User: The site on this target, a DUF7674 domain-containing protein from a Chloroflexota bacterium, has a helix arginine that faces an arginine of the starting nanobody.

Target: MIGRRDVEGLVLKTSRSFAVNKDRLDWSQEWSHSRQPHLYILAGIYVRHMIVLSARGRRQDFPAGFQLIEEMLLEGDDYVRELAIHGFLEGFQTSDRPDDFVPYLLPVSKWWWEELELFWDSKVESLGSSGRPKPAEMSHP

Starting nanobody: QVQLVESGGGLVQVGGSLRLSCVVSGSSDYIGVMGWYRQAPGKRREMVADISIEGGQRYAGSVKGRFTISRDNAKKTSYLQMNNVKPEDTGVYYCRLIAWRMYWGQGTQVTVSS

Modelled complex:
Amino acid sequence: MIGRRDVEGLVLKTSRSFAVNKDRLDWSQEWSHSRQPHLYILAGIYVRHMIVLSARGRRQDFPAGFQLIEEMLLEGDDYVRELAIHGFLEGFQTSDRPDDFVPYLLPVSKWWWEELELFWDSKVESLGSSGRPKPAEMSHP
Amino acid sequence: QVQLVESGGGLVQVGGSLRLSCVVSGSSDYIGVMGWYRQAPGKRREMVADISIEGGQRYAGSVKGRFTISRDNAKKTSYLQMNNVKPEDTGVYYCRLIAWRMYWGQGTQVTVSS
Repeated sequence: MIGRRDVEGLVLKTSRSFAVNKDRLDWSQEWSHSRQPHLYILAGIYVRHMIVLSARGRRQDFPAGFQLIEEMLLEGDDYVRELAIHGFLEGFQTSDRPDDFVPYLLPVSKWWWEELELFWDSKVESLGSSGRPKPAEMSHP
Repeated sequence: QVQLVESGGGLVQVGGSLRLSCVVSGSSDYIGVMGWYRQAPGKRREMVADISIEGGQRYAGSVKGRFTISRDNAKKTSYLQMNNVKPEDTGVYYCRLIAWRMYWGQGTQVTVSS
């Protein structure tokens, strides 16, 4: 089970360039001065970092990043799963380069990516309610 | 229960101006990053602008120089000033709040007509 307190350390392990640079990114001031980490801020600055790397053709950290997102969806508590969907996946999907990330989606993150698209296209009434087949990895709640 | 209510949408002529407002209700002490996203028919949502609690602003390249985001922390409100609007600015505009969780408003329609 991945809990809230595990997330920062796990995220930093996916990308050395992020770990070295996170305090210089936008919103880092809100992160640095909080008594409790604002994990949606962390997700936002991580997503921005990966967008910049993608625009520069530097995608070597993406497999590790998306493997972590998959693990958060499978092994996270409710907050961590919500963060994976809304903080990370939705962040990449609402960027100016969403298609750069599609090849790195894994089965559970791909399912949620597609559920997000259906929800925001008004094709379902609530997120996750499309009725599409879930990947086998999600059959073990 | 946190709720975000957008207002100020409507019809605006190309080259004109419009001001959107988003009021946060039911929140606790922390109101973090406030932002605006938009979605045109057949397109994904895209970030338009956001503003940190200390006033740090970011903009999508397509609106930089034309749109200005601001916030009034005492009123728990963010504003999007849209100047020199273009047909490409047409869409539903959504307020977003990052606090301890992420919240979205219901959206307000902006339609740019010639």

How do the two meet?

Reply: All structures here are computed, and each mutation's effect is inferred from a model's rating of the interface, not measured. Numbering runs sequentially along each chain, not by an antibody scheme. The target's Arg48 faces binder Arg58 in CDR2. CDR3 lies over the target's His38, Tyr40 and Tyr79, and the framework covers its Thr94 and Trp120. This design is the first baseline.

User: What happens with Val33 to Ile in CDR1 and Gln57 to Ala in CDR2?

Reply: Val33 rests on the target's Trp27, while Gln57 has no lasting contact. The design is a much poorer predicted binder. Ile33 only grazes target Ile41, and binder Ile53 loses its backbone hydrogen bond to target Glu30. Either mutation could be responsible.

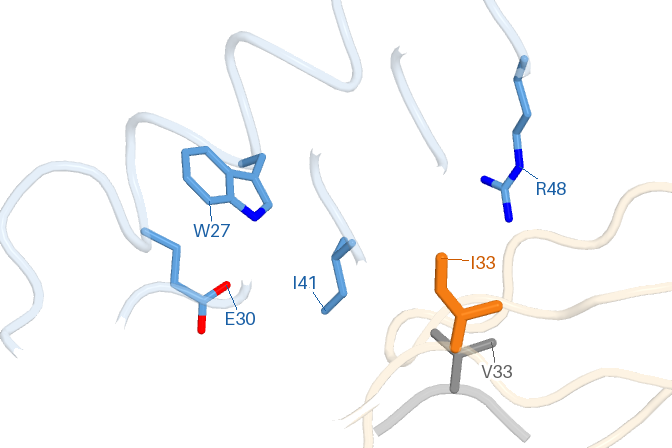
Val33 to Ile near target Trp27, Glu30, Ile41 and Arg48, with the old side chain gray, the new one orange and target residues blue. The close-ups each come from a single predicted structure, whose polar contacts are dashed; the text follows the consensus of the predictions, so the two can differ.

User: And Asp50 to Leu with Arg58 to Glu, both in CDR2?

Reply: Asp50 lies against the target's Trp27, and Arg58 against its Arg48. The pair comes out far behind in the prediction, with no reliable placement of the nanobody. Glutamate should complement an arginine, so losing Asp50 may be the problem, though the effects cannot be separated.

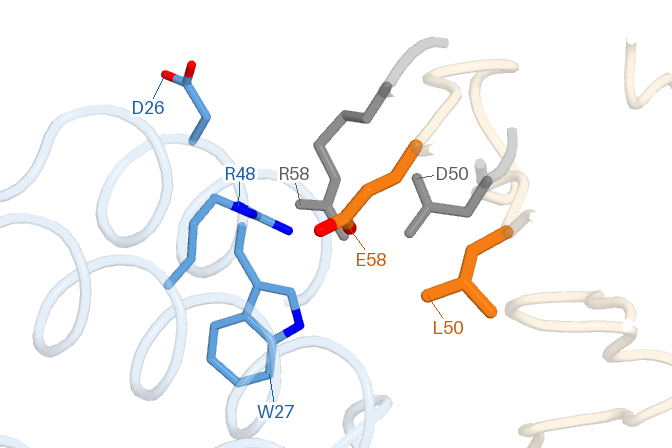
Arg58 to Glu and Asp50 to Leu beside target Asp26, Trp27 and Arg48.

User: What about Val33 to Ile with Arg58 to Asn?

Reply: Val33 touches the target's Trp27, and Arg58 puts a positive charge beside its Arg48. This design is a better predicted binder and becomes the baseline. Ile33 reaches target Trp27, Glu30 and Ile41, while Asn58 hydrogen bonds to Asp26 and Arg48. A neutral amide probably relieves repulsion and suits both charges. Ile33 was also in the first design, so it is no guarantee of a gain.

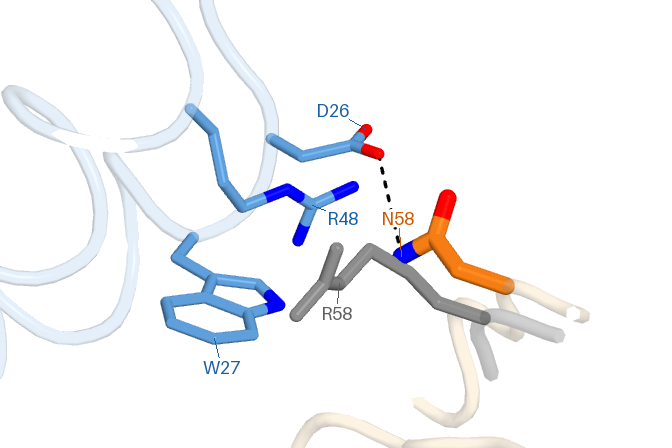
Arg58 to Asn among target Asp26, Trp27 and Arg48.

User: Suppose Asn58 goes to Leu, with Arg96 to Asp and Trp100 to Phe in CDR3.

Reply: Asn58 bonds to the target's Asp26 and Arg48, and Arg96 brushes Trp27. Trp100 rests on its Gln36 and His38, with a backbone bond to Tyr79. The combination is predicted to be severely damaging. The nanobody shifts, Leu58 merely leans on Arg48, Asp96 has no stable partner, and Phe100 keeps only His38. The lost hydrogen bonds plausibly contribute.

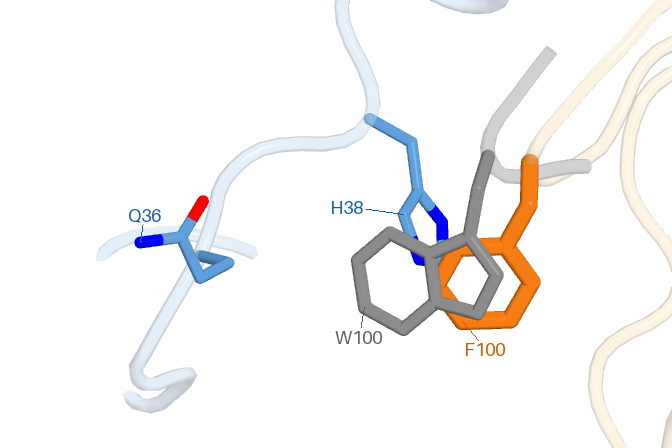
Trp100 to Phe beside target Gln36 and His38.

User: How do Asp50 to Glu and Ser52 to Asn fare in CDR2?

Reply: In this baseline, Asp50 touches the target's Trp27 and forms a salt bridge with Arg48, and Ser52 touches Glu30. The design is inferior by the score. Glu50 keeps the bridge but leaves Trp27, Asn52 meets target Asp26, and binder Asn58 loses its bond to that aspartate. Keeping the charge is apparently not enough when the side chains grow.

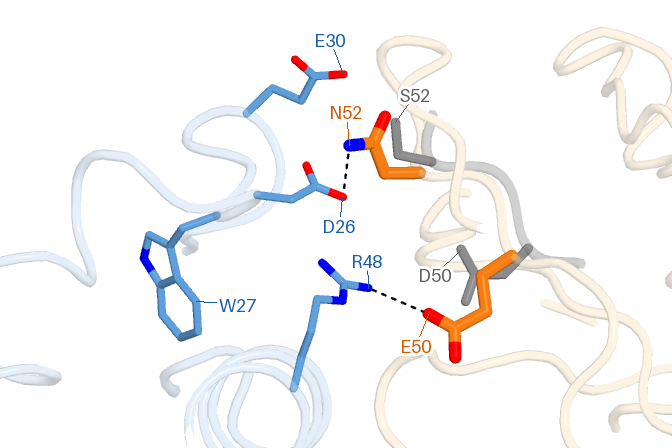
Asp50 to Glu and Ser52 to Asn near target Asp26, Trp27, Glu30 and Arg48.

User: What of Asp50 to Pro with Arg96 to Lys?

Reply: Asp50 engages the target's Trp27 and Arg48, whereas Arg96 only skims Trp27. The result is far less likely to bind, by the model. Pro50 still touches Trp27 but cannot form the salt bridge, and Lys96 finds no regular partner. Proline may also distort the strand.

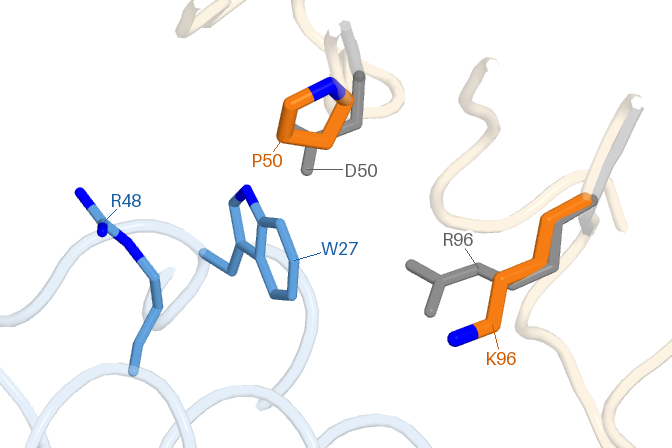
Asp50 to Pro and Arg96 to Lys near target Trp27 and Arg48.

User: And Asp50 to Trp with Ile53 to His in CDR2?

Reply: Asp50 pairs with the target's Arg48, and Ile53 lies on Glu30, bonding to it through the backbone. This design falls far behind in the prediction and has no dependable pose. A bulky, uncharged ring may fit poorly where a small acid sat, although His53 could share the blame.

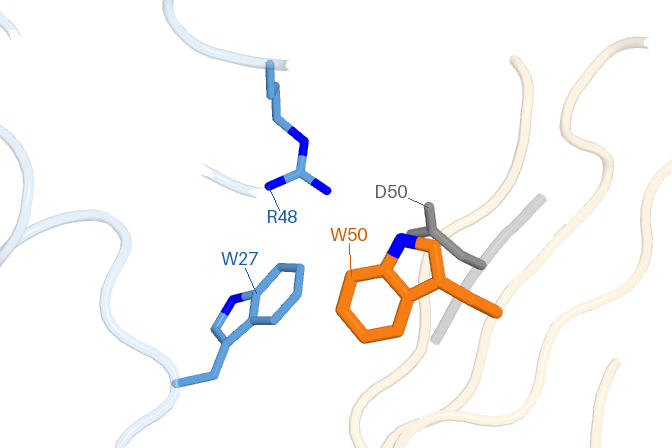
Asp50 to Trp beside target Trp27 and Arg48.

User: What do Ile33 to Lys and, in CDR3, Arg101 to Leu do?

Reply: Ile33 contacts the target's Trp27, Glu30 and Ile41. Arg101 lies on its Tyr79 and bridges to Glu82, though close to the like charge of Arg4. The design is far inferior by the score, and the model cannot place it with confidence. One possible cause is the lysine's charge in a largely hydrophobic spot.

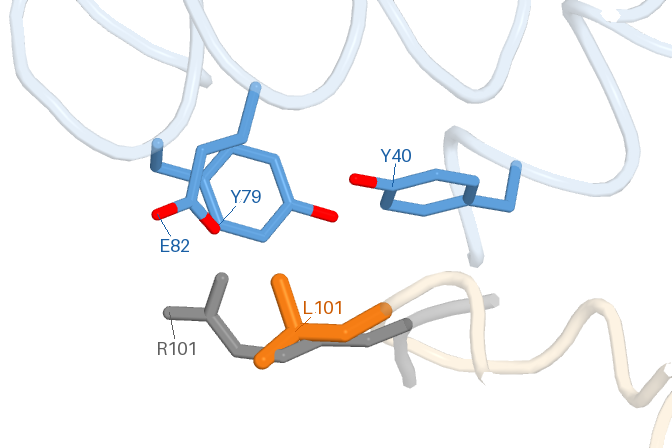
Arg101 to Leu near target Tyr40, Tyr79 and Glu82.

User: How about Tyr30 to Trp in CDR1, with Ile33 to Val and Ser52 to Gly?

Reply: Tyr30 rests on the target's His38, Ile33 on Trp27, Glu30 and Ile41, and Ser52 on Glu30. Together the mutations make a much poorer predicted binder. The pose moves, none of the new residues holds a contact, and binder Ile53 leaves Glu30. The two smaller side chains may remove support that the larger ring cannot replace.

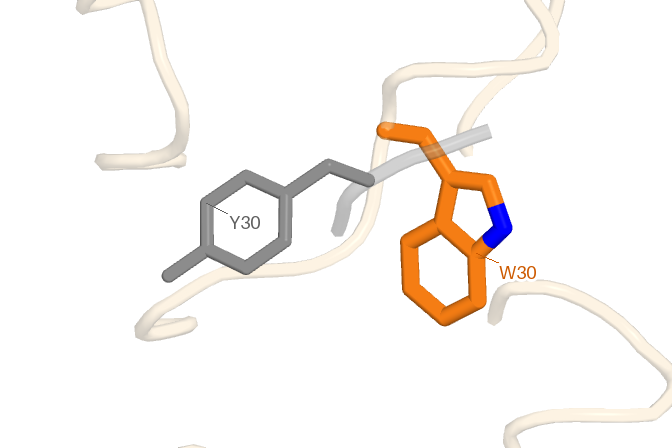
Tyr30 to Trp, with the old binder laid onto the new pose and no target residue near enough to draw.

User: What about Ile98 to Val and Arg101 to Lys in CDR3?

Reply: Ile98 sits against the target's Trp27, Tyr40 and Ile41, and Arg101 engages Tyr79 and Glu82. These conservative swaps are predicted to be damaging. Val98 no longer reaches Trp27, and Lys101 just grazes Tyr40, giving up both Tyr79 and the salt bridge. Contacts seem to be lost with little in return.

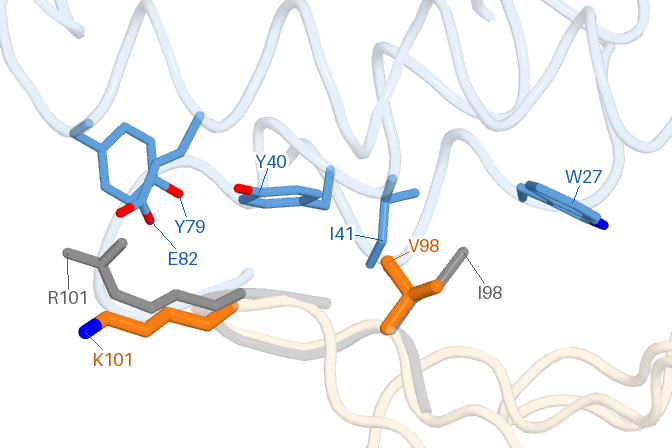
Ile98 to Val and Arg101 to Lys near target Trp27, Tyr40, Ile41, Tyr79 and Glu82.

User: And Ile33 to Ser with Asn58 to Arg?

Reply: Ile33 covers the target's Trp27, Glu30 and Ile41, and Asn58 bonds to Asp26 and Arg48. By the model, this design is much less likely to bind, and no trustworthy pose emerges. It presumably both sheds hydrophobic packing and restores the repulsion with Arg48.

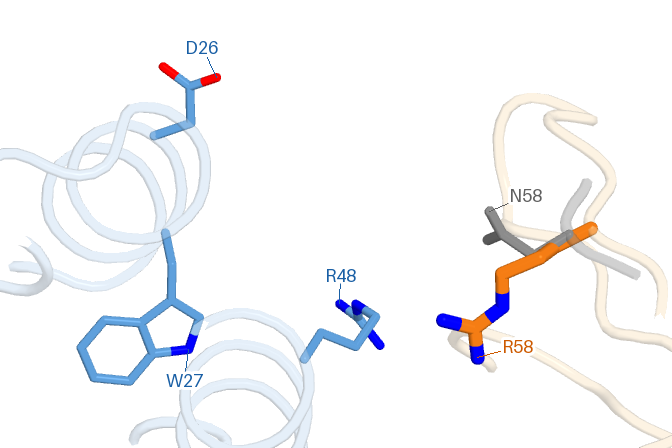
Asn58 to Arg among target Asp26, Trp27 and Arg48.

User: What happens in CDR1 with Tyr30 to Ile and Ile31 to Ser?

Reply: Tyr30 touches the target's His38, and Ile31 has no consistent partner. The prediction puts this pair far behind. Ser31 gains a backbone bond to His38, but Ile30 holds no contact, binder Trp100 leaves His38, and binder Ile98 leaves target Ile41. The rearranged loops may lose more than they gain.

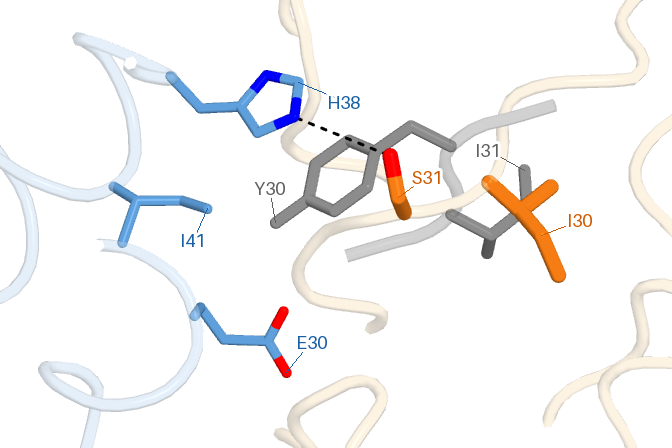
Tyr30 to Ile and Ile31 to Ser near target Glu30, His38 and Ile41.

User: How does Ile33 to Val do with Ile53 to Phe?

Reply: Ile33 spans the target's Trp27, Glu30 and Ile41, and Ile53 holds Glu30. The design is a poorer predicted binder. Phe53 preserves the Glu30 contacts, but Val33 keeps only Trp27, and binder Asn58 loses target Asp26. Valine's shorter reach is a plausible contributor.

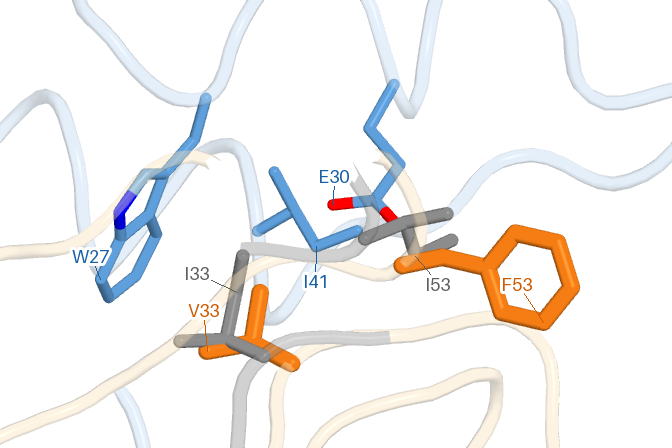
Ile33 to Val and Ile53 to Phe near target Trp27, Glu30 and Ile41.

User: And Asp50 to Val, Ile53 to Val and, in CDR3, Ala99 to Leu?

Reply: Asp50 meets the target's Trp27 and Arg48, Ile53 meets Glu30, and Ala99 lightly touches His38 and Tyr40. The set is predicted to be highly damaging, leaving the pose uncertain. Every design replacing Asp50 has lost ground, which suggests that it matters, though it never changes alone.

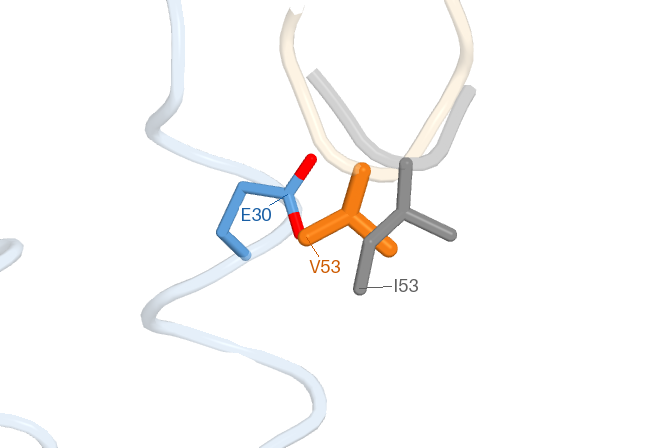
Ile53 to Val beside target Glu30, with the variant laid onto the earlier design's pose.

User: What about Ile98 to Leu with Trp100 to Glu?

Reply: Ile98 contacts the target's Trp27, Tyr40 and Ile41. Trp100 lies on its Gln36 and His38 and bonds through the backbone to Tyr79. This design comes out ahead in the prediction and becomes the baseline. Leu98 keeps only Tyr40, while Glu100 retains His38 and the backbone bond. In CDR1, Tyr30 gains target Trp31 and Ile41, and Ile33 trades Trp27 for Gly44. That repacking may help, but the contacts do not clearly explain the gain.

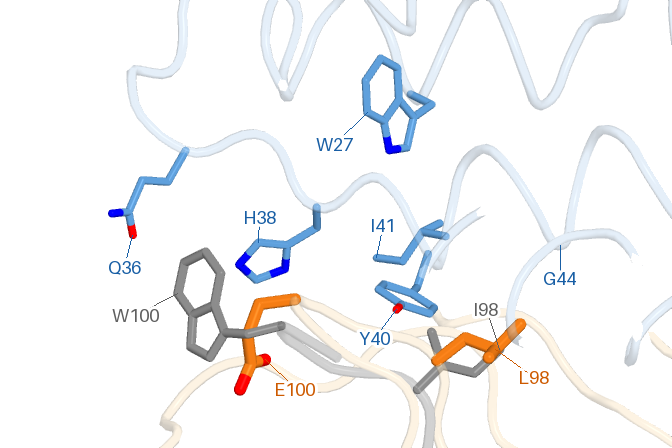
Trp100 to Glu and Ile98 to Leu near target Trp27, Gln36, His38, Tyr40, Ile41 and Gly44.

User: And Leu98 to Phe with Ala99 to Leu?

Reply: Leu98 rests on the target's Tyr40, and Ala99 skims the stretch from His38 to Ile41. By the score, the design is greatly inferior. Phe98 reaches Tyr40, Ile41 and Gly44, and Leu99 meets His38, but binder Tyr30, Ile33 and Glu100 lose their respective contacts with Ile41, Gly44 and His38. The larger side chains appear to displace their neighbors.

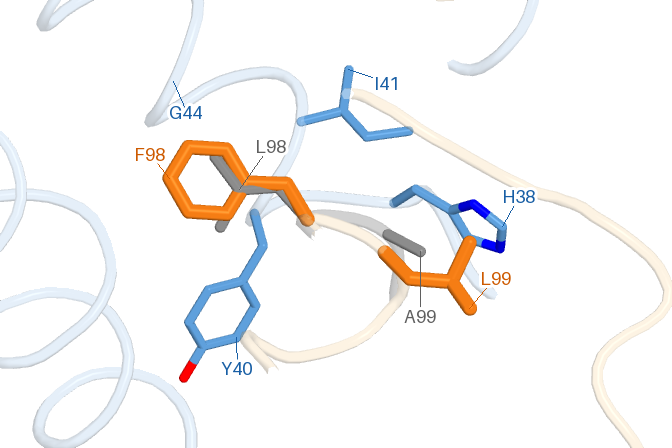
Leu98 to Phe and Ala99 to Leu near target His38, Tyr40, Ile41 and Gly44.

User: What comes of Ser52 to Leu, with Arg101 to Phe and Met102 to Ser in CDR3?

Reply: Ser52 now has no stable contact, Arg101 bridges to the target's Glu82, and Met102 lies on its Tyr40 and His86. The design is superior by the score and becomes the baseline. Leu52 settles against target Asp23 and Arg48, Phe101 against Tyr79, and Ser102 keeps Tyr40. Binder Ile31, Gly56 and Arg96 gain hydrogen bonds to target His38, Arg48 and His86, respectively, while Tyr30 loses its packing. The new contacts probably outweigh the lost salt bridge, but no single mutation can be credited.

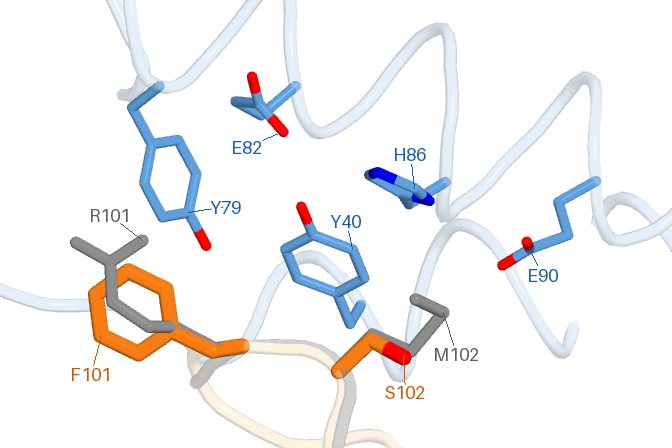
Met102 to Ser and Arg101 to Phe near target Tyr40, Tyr79, Glu82, His86 and Glu90.

User: Which design is best overall?

Reply: This last one, a far better predicted binder than the start, with a confidently modelled interface. It carries Ile33, Leu52, Asn58, Leu98, Glu100, Phe101 and Ser102.

Final nanobody: QVQLVESGGGLVQVGGSLRLSCVVSGSSDYIGIMGWYRQAPGKRREMVADILIEGGQNYAGSVKGRFTISRDNAKKTSYLQMNNVKPEDTGVYYCRLLAEFSYWGQGTQVTVSS

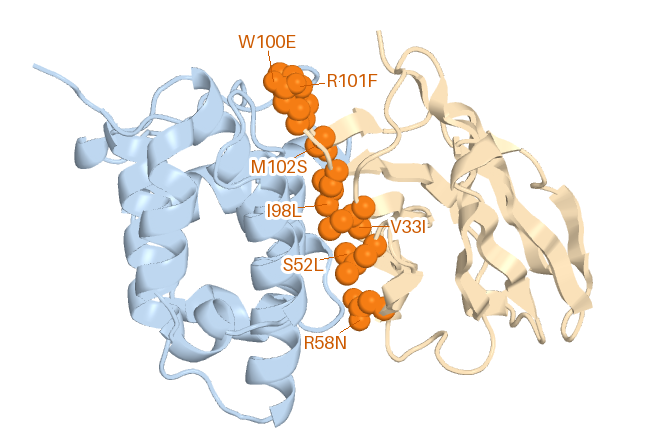
The final complex, with the target pale blue, the binder pale orange and side chains that differ from the start as orange spheres.

User: So what does this target want from a binder?

Reply: Around the target's Arg48, the predictions favor a short acid at binder position 50, a neutral amide at 58 and leucine at 52. They favor hydrophobic Ile33 against target Ile41 and Gly44.

In CDR3 they favor Leu98 and small residues at 99 and 102 along the target's Tyr40, and an aromatic ring at 101 against its Tyr79. Glu100 forms a salt bridge with target Arg4 in the final model, as Arg96 does with Glu90. The unchanged framework supports these loops, with Tyr37 on target Thr94, and Arg45 and Trp104 on Trp120.

The predictions disfavor replacing Asp50 or Arg96, a positive charge at 58, polar residues at 33, and added bulk at 98 and 99. Because the mutations always come in groups, these preferences are inferences from combinations.